The binder covers an exposed β-strand on its target, along with the helix beside that strand and a few neighbouring loop and strand residues. The target is an unannotated protein from the Terrabacteria group, possibly a single domain of it, and the binder is a 75-residue miniprotein. All structures and binding effects here are computed predictions, not measurements.

Target sequence: MQVSNIKFCPDTAHLTAGGGNAVELIEKYAARLAHVHLKDFKYATGEFLPLGQGDIDFPGVLAAVRSSGYDSWLMVELDSYDGDPKDAAVISKKHLDALLAE

Starting binder: SFKRYLIAVPLGKPPKVMYVVDAVVRRKGSEEEVEIFIFADSAEEAIEFLRENLPRLLNDDDDYEIVSVDISRAN

A model of the two together, with the target as the first chain:
Amino acid sequence: MQVSNIKFCPDTAHLTAGGGNAVELIEKYAARLAHVHLKDFKYATGEFLPLGQGDIDFPGVLAAVRSSGYDSWLMVELDSYDGDPKDAAVISKKHLDALLAE
Amino acid sequence: SFKRYLIAVPLGKPPKVMYVVDAVVRRKGSEEEVEIFIFADSAEEAIEFLRENLPRLLNDDDDYEIVSVDISRAN
């Protein structure tokens, strides 16, 4: 079988909005993970939301990413914030650290 | 001006001393800026992340320049 160099760069919210299951797709294409972008999604409203405010199974997503052997950065887009955006960045990191500790 | 804000967090265990690198980048010919907060165990790691990932983060068909970089401790 010919080995492909095609990489899988998932965005969890876009995968979910498109009708996919983020955990299943990351598990399926684990050997090709190159860049992981995390964003939440709410089924009832169809909205993209900050991590922890939607319906995506992030514990399952992160378990799948870890099991793939991916050892690089996780990317998260911040929402608007009424203050210093560095404070929002620290808060977002703390949320992600909590998920990673499970 | 229009700004996007991103964070980059390493998947592995955080080091005892961790830095947050606050990078502002701009697409050439545009006033749009992206501010990226990179959590890394060195400034060198953060800069390498930017070089390797900017086109993918922002759009593969654009040229970008680093406007500013500020480094501080996160912990």

The binder's first strand pairs with the target's, with backbone hydrogen bonds from binder Tyr5, Ile7 and Val9 to target Leu78, Val76 and Leu74. On one side, binder Phe37 and Phe39 lie against the target helix; on the other, binder Phe49 covers target Trp73 and Met75. Every substitution is in the binder, and each mutant is compared with the reference, the best design so far, initially the starting binder.

Would Ile7→Ala tighten or loosen the predicted grip, given that Ile7 touches target Val76, Leu78, Ala89 and Ser92? Tighten it, and this mutant becomes the reference. Ala7 keeps the backbone bond and the contacts with Val76 and Ala89, while binder Arg4 gains a salt bridge and Tyr5 a hydrogen bond to target Asp79. A smaller side chain probably lets the strand settle more comfortably beside the helix.

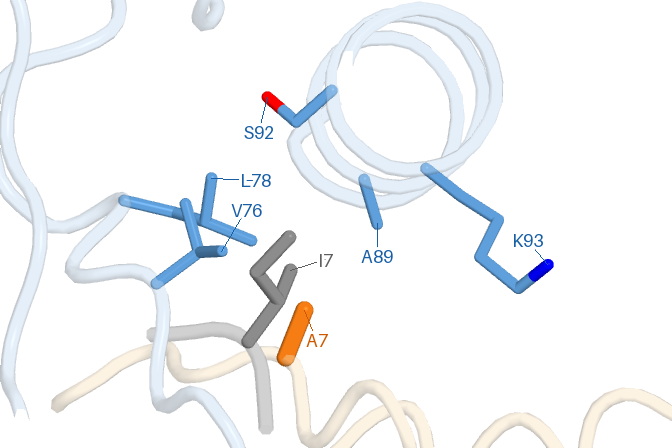
Ile7→Ala near target Val76, Leu78, Ala89 and Ser92, with the old side chain gray, the new one orange and target residues blue. Only one of the repeated predictions is pictured each time, with dashes for its possible hydrogen bonds; the text counts only contacts that most of the models share.

Binder Leu6 rests on target Met75 and Glu77, and Ala8 on target Trp73 and Met75. Does Leu6→Phe + Ala8→Ser make a weaker binder? Yes, a much weaker one is predicted. Phe6 keeps the same partners, but Ser8 loses Met75. The ring may be too bulky, or the hydroxyl ill suited to a nonpolar patch; the two cannot be separated here.

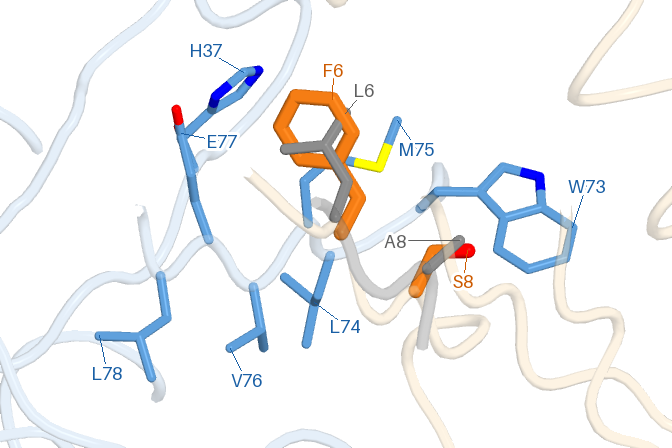
Leu6→Phe + Ala8→Ser beside target Trp73, Met75 and Glu77.

Besides pairing with target Leu78, binder Tyr5 touches target Pro85 and bonds to Asp79, while binder Pro10 leans on target Trp73. Does Tyr5→Met + Pro10→Phe give a better or a worse binder? A worse one, as modelled. Met5 adds target Ala88 and Ala89 and Phe10 adds target Ser72, but both links to Asp79 disappear and binder Ala7 loses its side-chain contacts. Those losses may outweigh the additions.

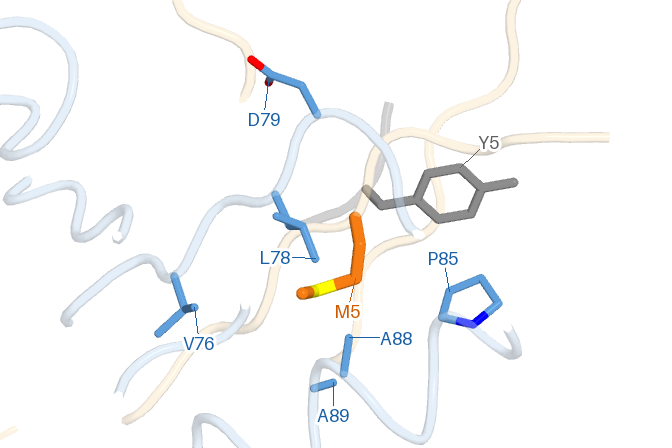
Tyr5→Met among target Leu78, Asp79, Pro85, Ala88 and Ala89.

Does Pro10→Phe alone, replacing the loop proline against target Trp73, reduce the binder's hold? Yes, the predicted hold is greatly reduced. Phe10 still meets Trp73, yet binder Arg4 and Tyr5 let go of target Asp79. Proline's rigidity may help position the whole strand. Since the preceding double mutant fares less badly, its Met5 may have softened the damage.

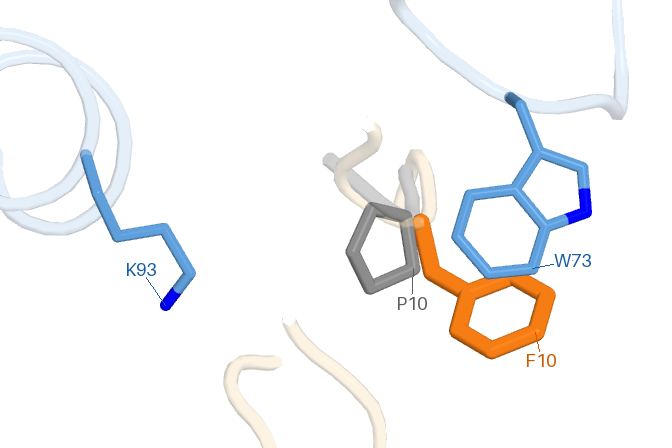
Pro10→Phe with target Trp73 and Lys93.

Binder Val9 contacts target Lys93 and Leu96, and Leu11 contacts target Tyr70 and Leu74. Is Val9→Ile + Leu11→Met enhancing, neutral or detrimental for computed affinity? Enhancing, and both substitutions join the reference. Ile9 keeps valine's partners, Met11 additionally reaches target Val65 and Asp71, and binder Asp60 gains a hydrogen bond to target Ser4. Fuller coverage of this largely nonpolar corner probably helps, though neither substitution can take sole credit.

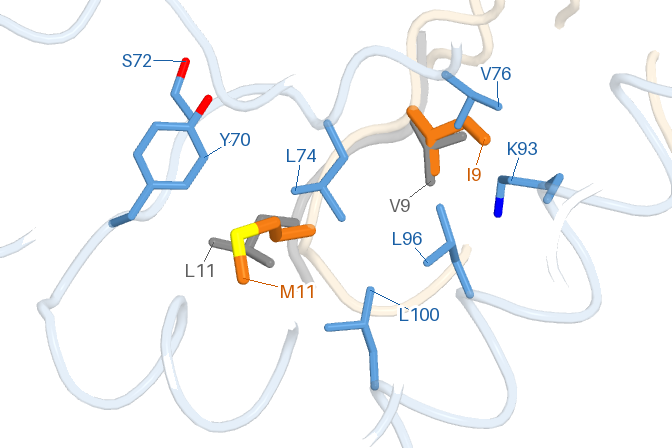
Val9→Ile + Leu11→Met near target Tyr70, Leu74, Lys93 and Leu96.

Binder Met11 now spans target Val65, Tyr70, Asp71 and Leu74, and Phe49 covers target Trp73 and Met75. Would Met11→Gly + Phe49→Leu tighten or loosen the grip? Loosen it greatly, by prediction. Gly11 has no lasting contact, Leu49 reaches only Trp73, and the binder shifts, breaking the pairing of its Tyr5 with target Leu78. Trimming two hydrophobic anchors together plausibly lets it slide.

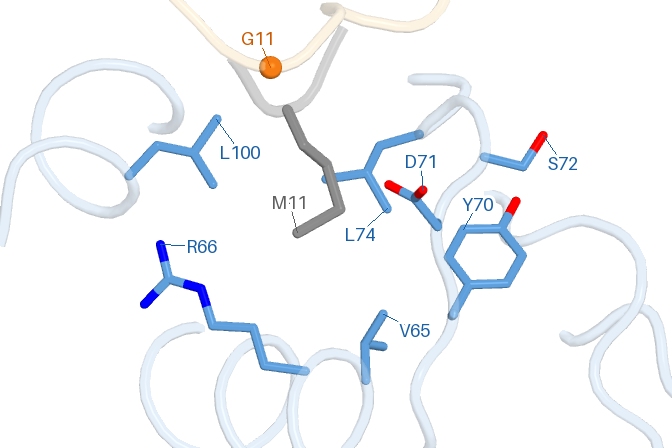
Met11→Gly near target Val65, Tyr70, Asp71 and Leu74.

Does Met11→Gln, at that same site by target Val65, Tyr70, Asp71 and Leu74, make a weaker binder? No, predicted binding is about the same, and the reference keeps methionine. Gln11 touches Asp71 and Leu74 and hydrogen-bonds to the backbone of target Tyr70 and Ser72. These polar bonds seem to repay the lost nonpolar contact.

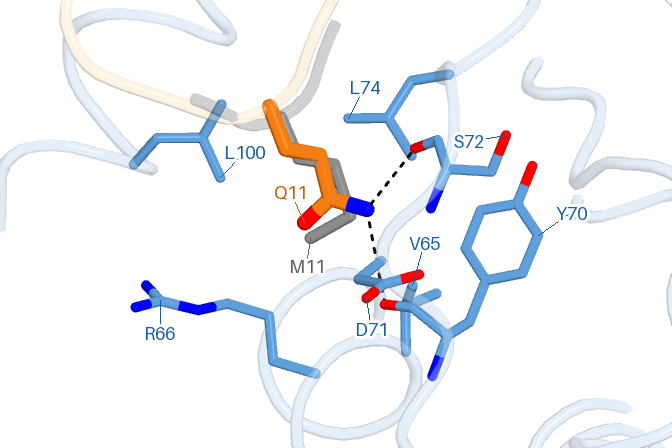
Met11→Gln beside target Tyr70, Asp71, Ser72 and Leu74.

Binder Ala8 sits against target Trp73 and Met75. Should Ala8→Lys be expected to give a better or a worse binder? A far worse one. Lys8 retains only Trp73, the binder moves on the target, and its Met11 leaves target Tyr70. A long, charged side chain probably cannot fit the nonpolar space that a methyl group occupies.

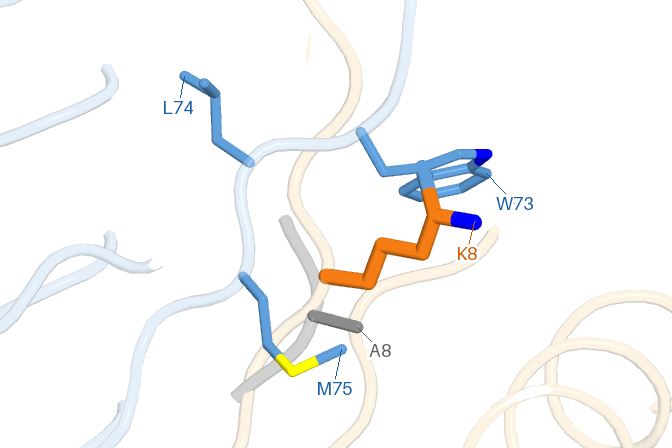
Ala8→Lys with target Trp73, Leu74 and Met75.

Binder Arg4 forms salt bridges with target Glu77 and Asp79, while Phe49 lies on target Trp73 and Met75. Does Arg4→Asn + Phe49→Met reduce the hold? Yes, the modelled hold drops sharply. Asn4 hydrogen-bonds to Glu77 without either salt bridge, and Met49 keeps both of phenylalanine's partners. Losing the charge opposite two acidic residues is a likely cost, but losing the aromatic ring may matter too.

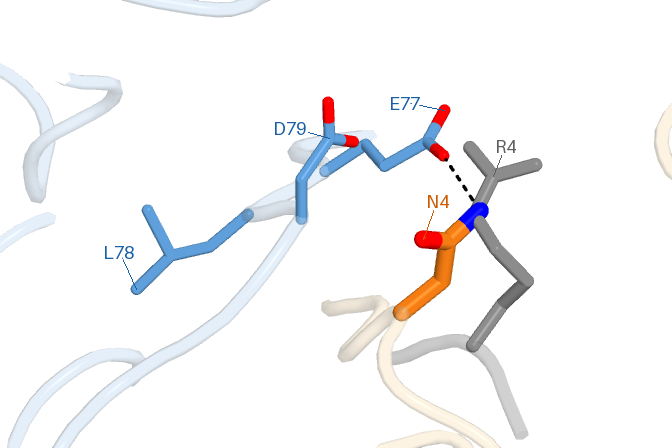
Arg4→Asn facing target Glu77, Leu78 and Asp79.

In the reference, binder Leu6 touches target Glu77. How would you classify Leu6→Val for predicted affinity: enhancing, neutral or detrimental? Detrimental. Val6 only grazes target Met75, Val76 and Glu77, binder Arg4 loses its bridge to Glu77, and binder Ala8 loses Met75. Valine appears too short to support this stretch of the interface.

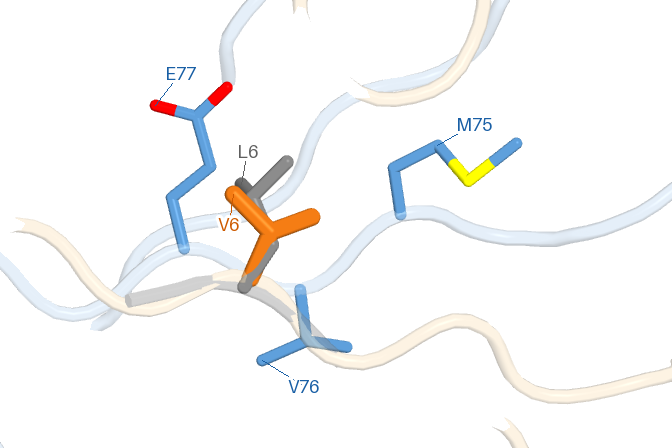
Leu6→Val over target Met75, Val76 and Glu77.

Binder Ala7 pairs with target Val76 and touches Ala89, and Met11 lies against target Val65, Tyr70, Asp71 and Leu74. Would Ala7→Gln + Met11→Leu tighten or loosen the predicted grip? Loosen it severely. No reliable bound arrangement emerges, so there are no new contacts to read. Earlier references accommodate Leu11, which points suspicion at Gln7, a long polar residue where alanine outperforms isoleucine.

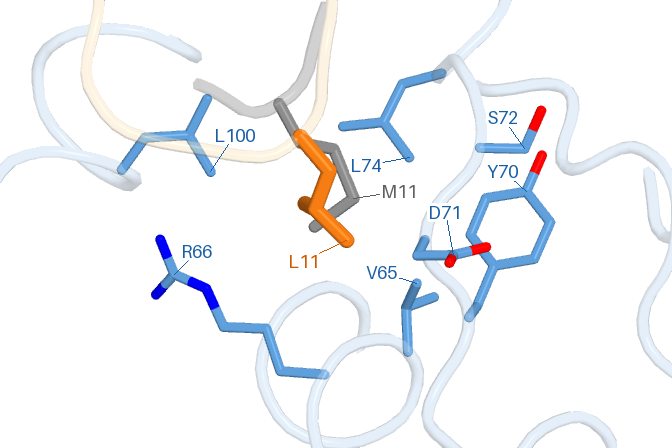
Met11→Leu with target Val65, Tyr70, Asp71 and Leu74.

Binder Phe39 rests on target Ala89, Val90 and Lys93, and Phe49 on target Trp73 and Met75. Does Phe39→Gln + Phe49→Arg weaken binding? Yes, it is predicted to be far weaker, and the binder cannot be placed with confidence. Polar replacements presumably remove hydrophobic support on both sides of the paired strands, and might also disturb the binder's own fold.

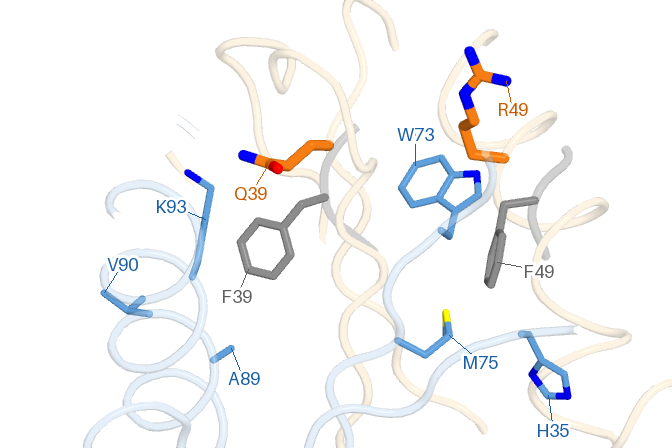
Phe39→Gln + Phe49→Arg with target Trp73, Met75, Ala89, Val90 and Lys93.

Val20, on the binder's second strand, touches target Lys86. Does Val20→Thr make a better or a worse binder? Neither; predicted binding stays comparable, and valine remains in the reference. Thr20 has no persistent target contact, while binder Met18 picks up target Lys86 and Val90. The position seems peripheral enough to accept a polar residue of similar size.

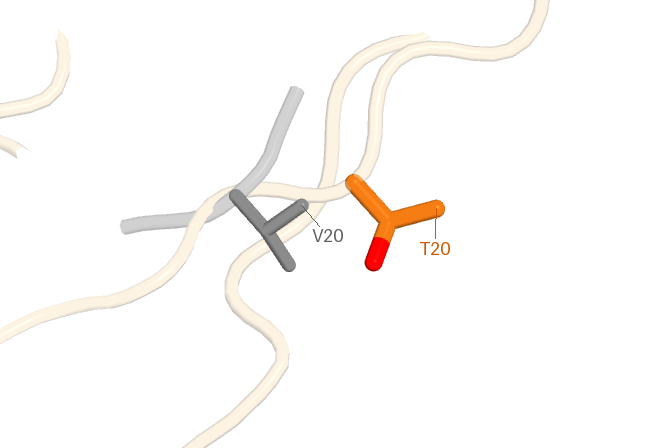
Val20→Thr, with the old binder laid onto the new pose and no target residue near enough to draw.

Binder Phe37 lies against Pro85, Lys86 and Ala89 at the start of the target helix. Does Phe37→Met reduce the hold? Yes, the computed hold is reduced. Met37 touches the same three residues, so its partners alone do not explain the decline. A flexible chain may cover them less well than a broad, rigid ring.

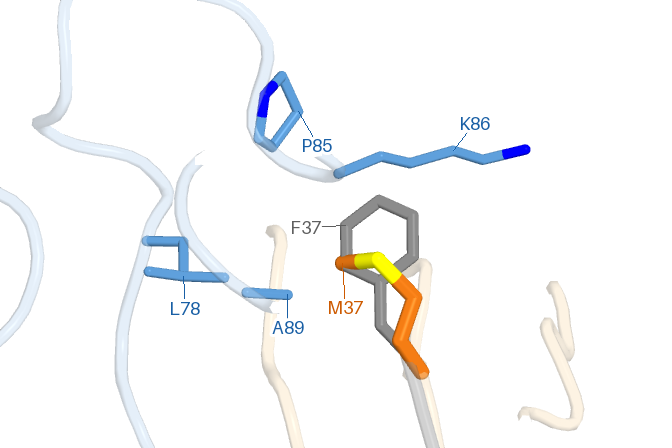
Phe37→Met against target Pro85, Lys86 and Ala89.

Binder Ile9 meets target Lys93 and Leu96, and Phe49 meets target Trp73 and Met75. Is Ile9→Val + Phe49→Thr enhancing, neutral or detrimental? Strongly detrimental to predicted affinity. Val9 keeps the same contacts, whereas Thr49 loses Met75 and merely brushes Trp73. Because valine serves in earlier references, the missing ring at position 49 is the likelier main cause.

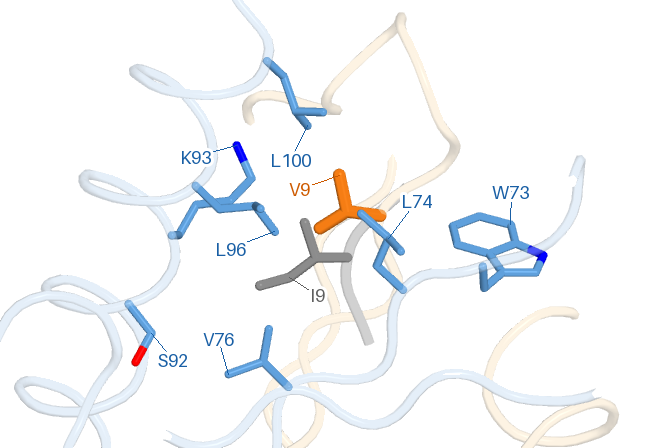
Ile9→Val near target Leu74, Lys93 and Leu96.

Would Phe37→Val, replacing the ring on target Pro85, Lys86 and Ala89, tighten or loosen the grip? Loosen it, by a large predicted margin. Val37 still touches Lys86 and Ala89 but falls short of Pro85. The order of phenylalanine, then methionine, then valine suggests that this site rewards both reach and breadth.

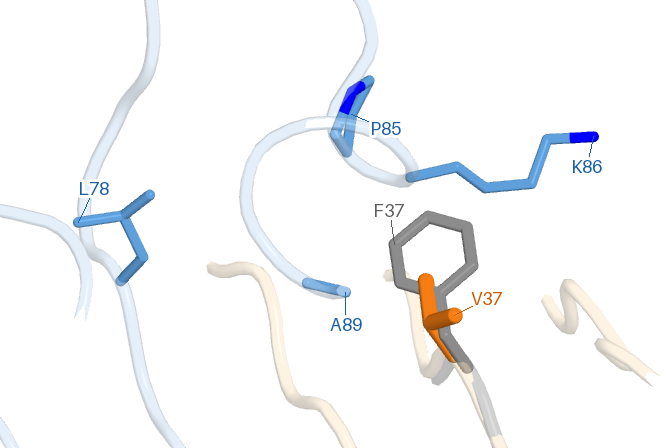
Phe37→Val with target Leu78, Pro85, Lys86 and Ala89.

Binder Ile9 pairs with target Leu74 and contacts target Lys93 and Leu96. Does Ile9→Tyr make a weaker binder? Yes, weaker as modelled. Tyr9 keeps those interactions, adds side-chain contact with target Leu74 and Leu100, and hydrogen-bonds to target Asp97. However, binder Ala7 loses target Ala89 and binder Phe39 loses target Val90, so the large ring may nudge the binder off the helix.

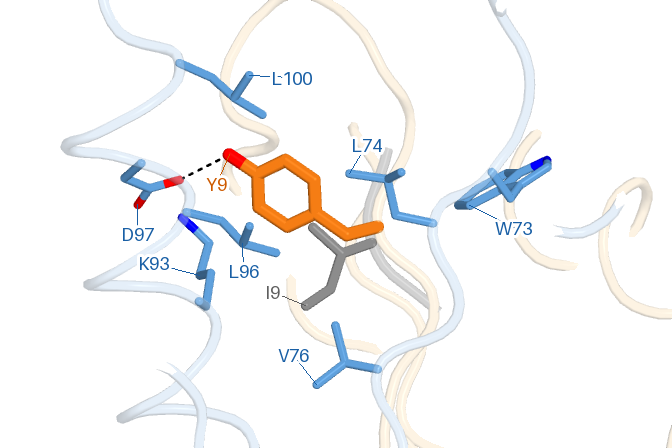
Ile9→Tyr among target Leu74, Lys93, Leu96, Asp97 and Leu100.

The best design overall carries Ile7→Ala + Val9→Ile + Leu11→Met. It is predicted to bind far better than the starting binder, with a confidently modelled interface.

Final binder: SFKRYLAAIPMGKPPKVMYVVDAVVRRKGSEEEVEIFIFADSAEEAIEFLRENLPRLLNDDDDYEIVSVDISRAN

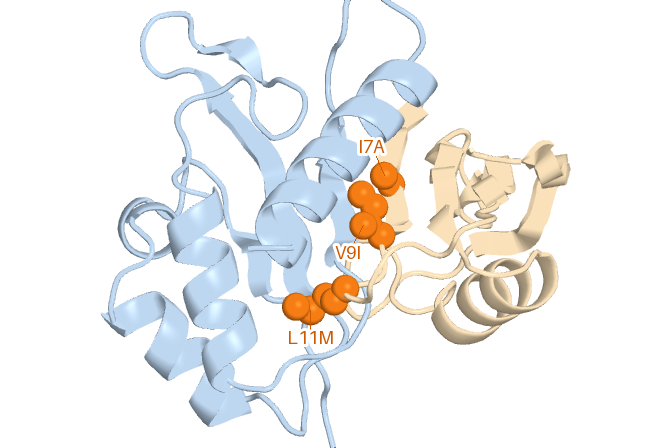
The final complex, with the target pale blue, the binder pale orange and the side chains that differ from the start as orange spheres.

The predictions favor a binder strand that pairs through positions 5, 7 and 9 with target Leu78, Val76 and Leu74, with side chains sized to leave that pairing undisturbed. That means alanine at 7 and 8, leucine at 6, a compact branched hydrophobic residue at 9 and proline at 10. At the ends, they favor arginine at 4 opposite target Glu77 and Asp79, though its replacement is tested only in a pair, and a long side chain at 11, either methionine or glutamine.

Around that strand, they favor phenylalanines at binder positions 37 and 39 against the target helix and at 49 over target Trp73 and Met75. The evidence is direct for 37, while 39 and 49 change only alongside other positions. They disfavor shrinking these rings or making them polar, and adding bulk or charge in the middle of the strand. Extra contacts from one side chain are no sure gain when they cost contacts elsewhere.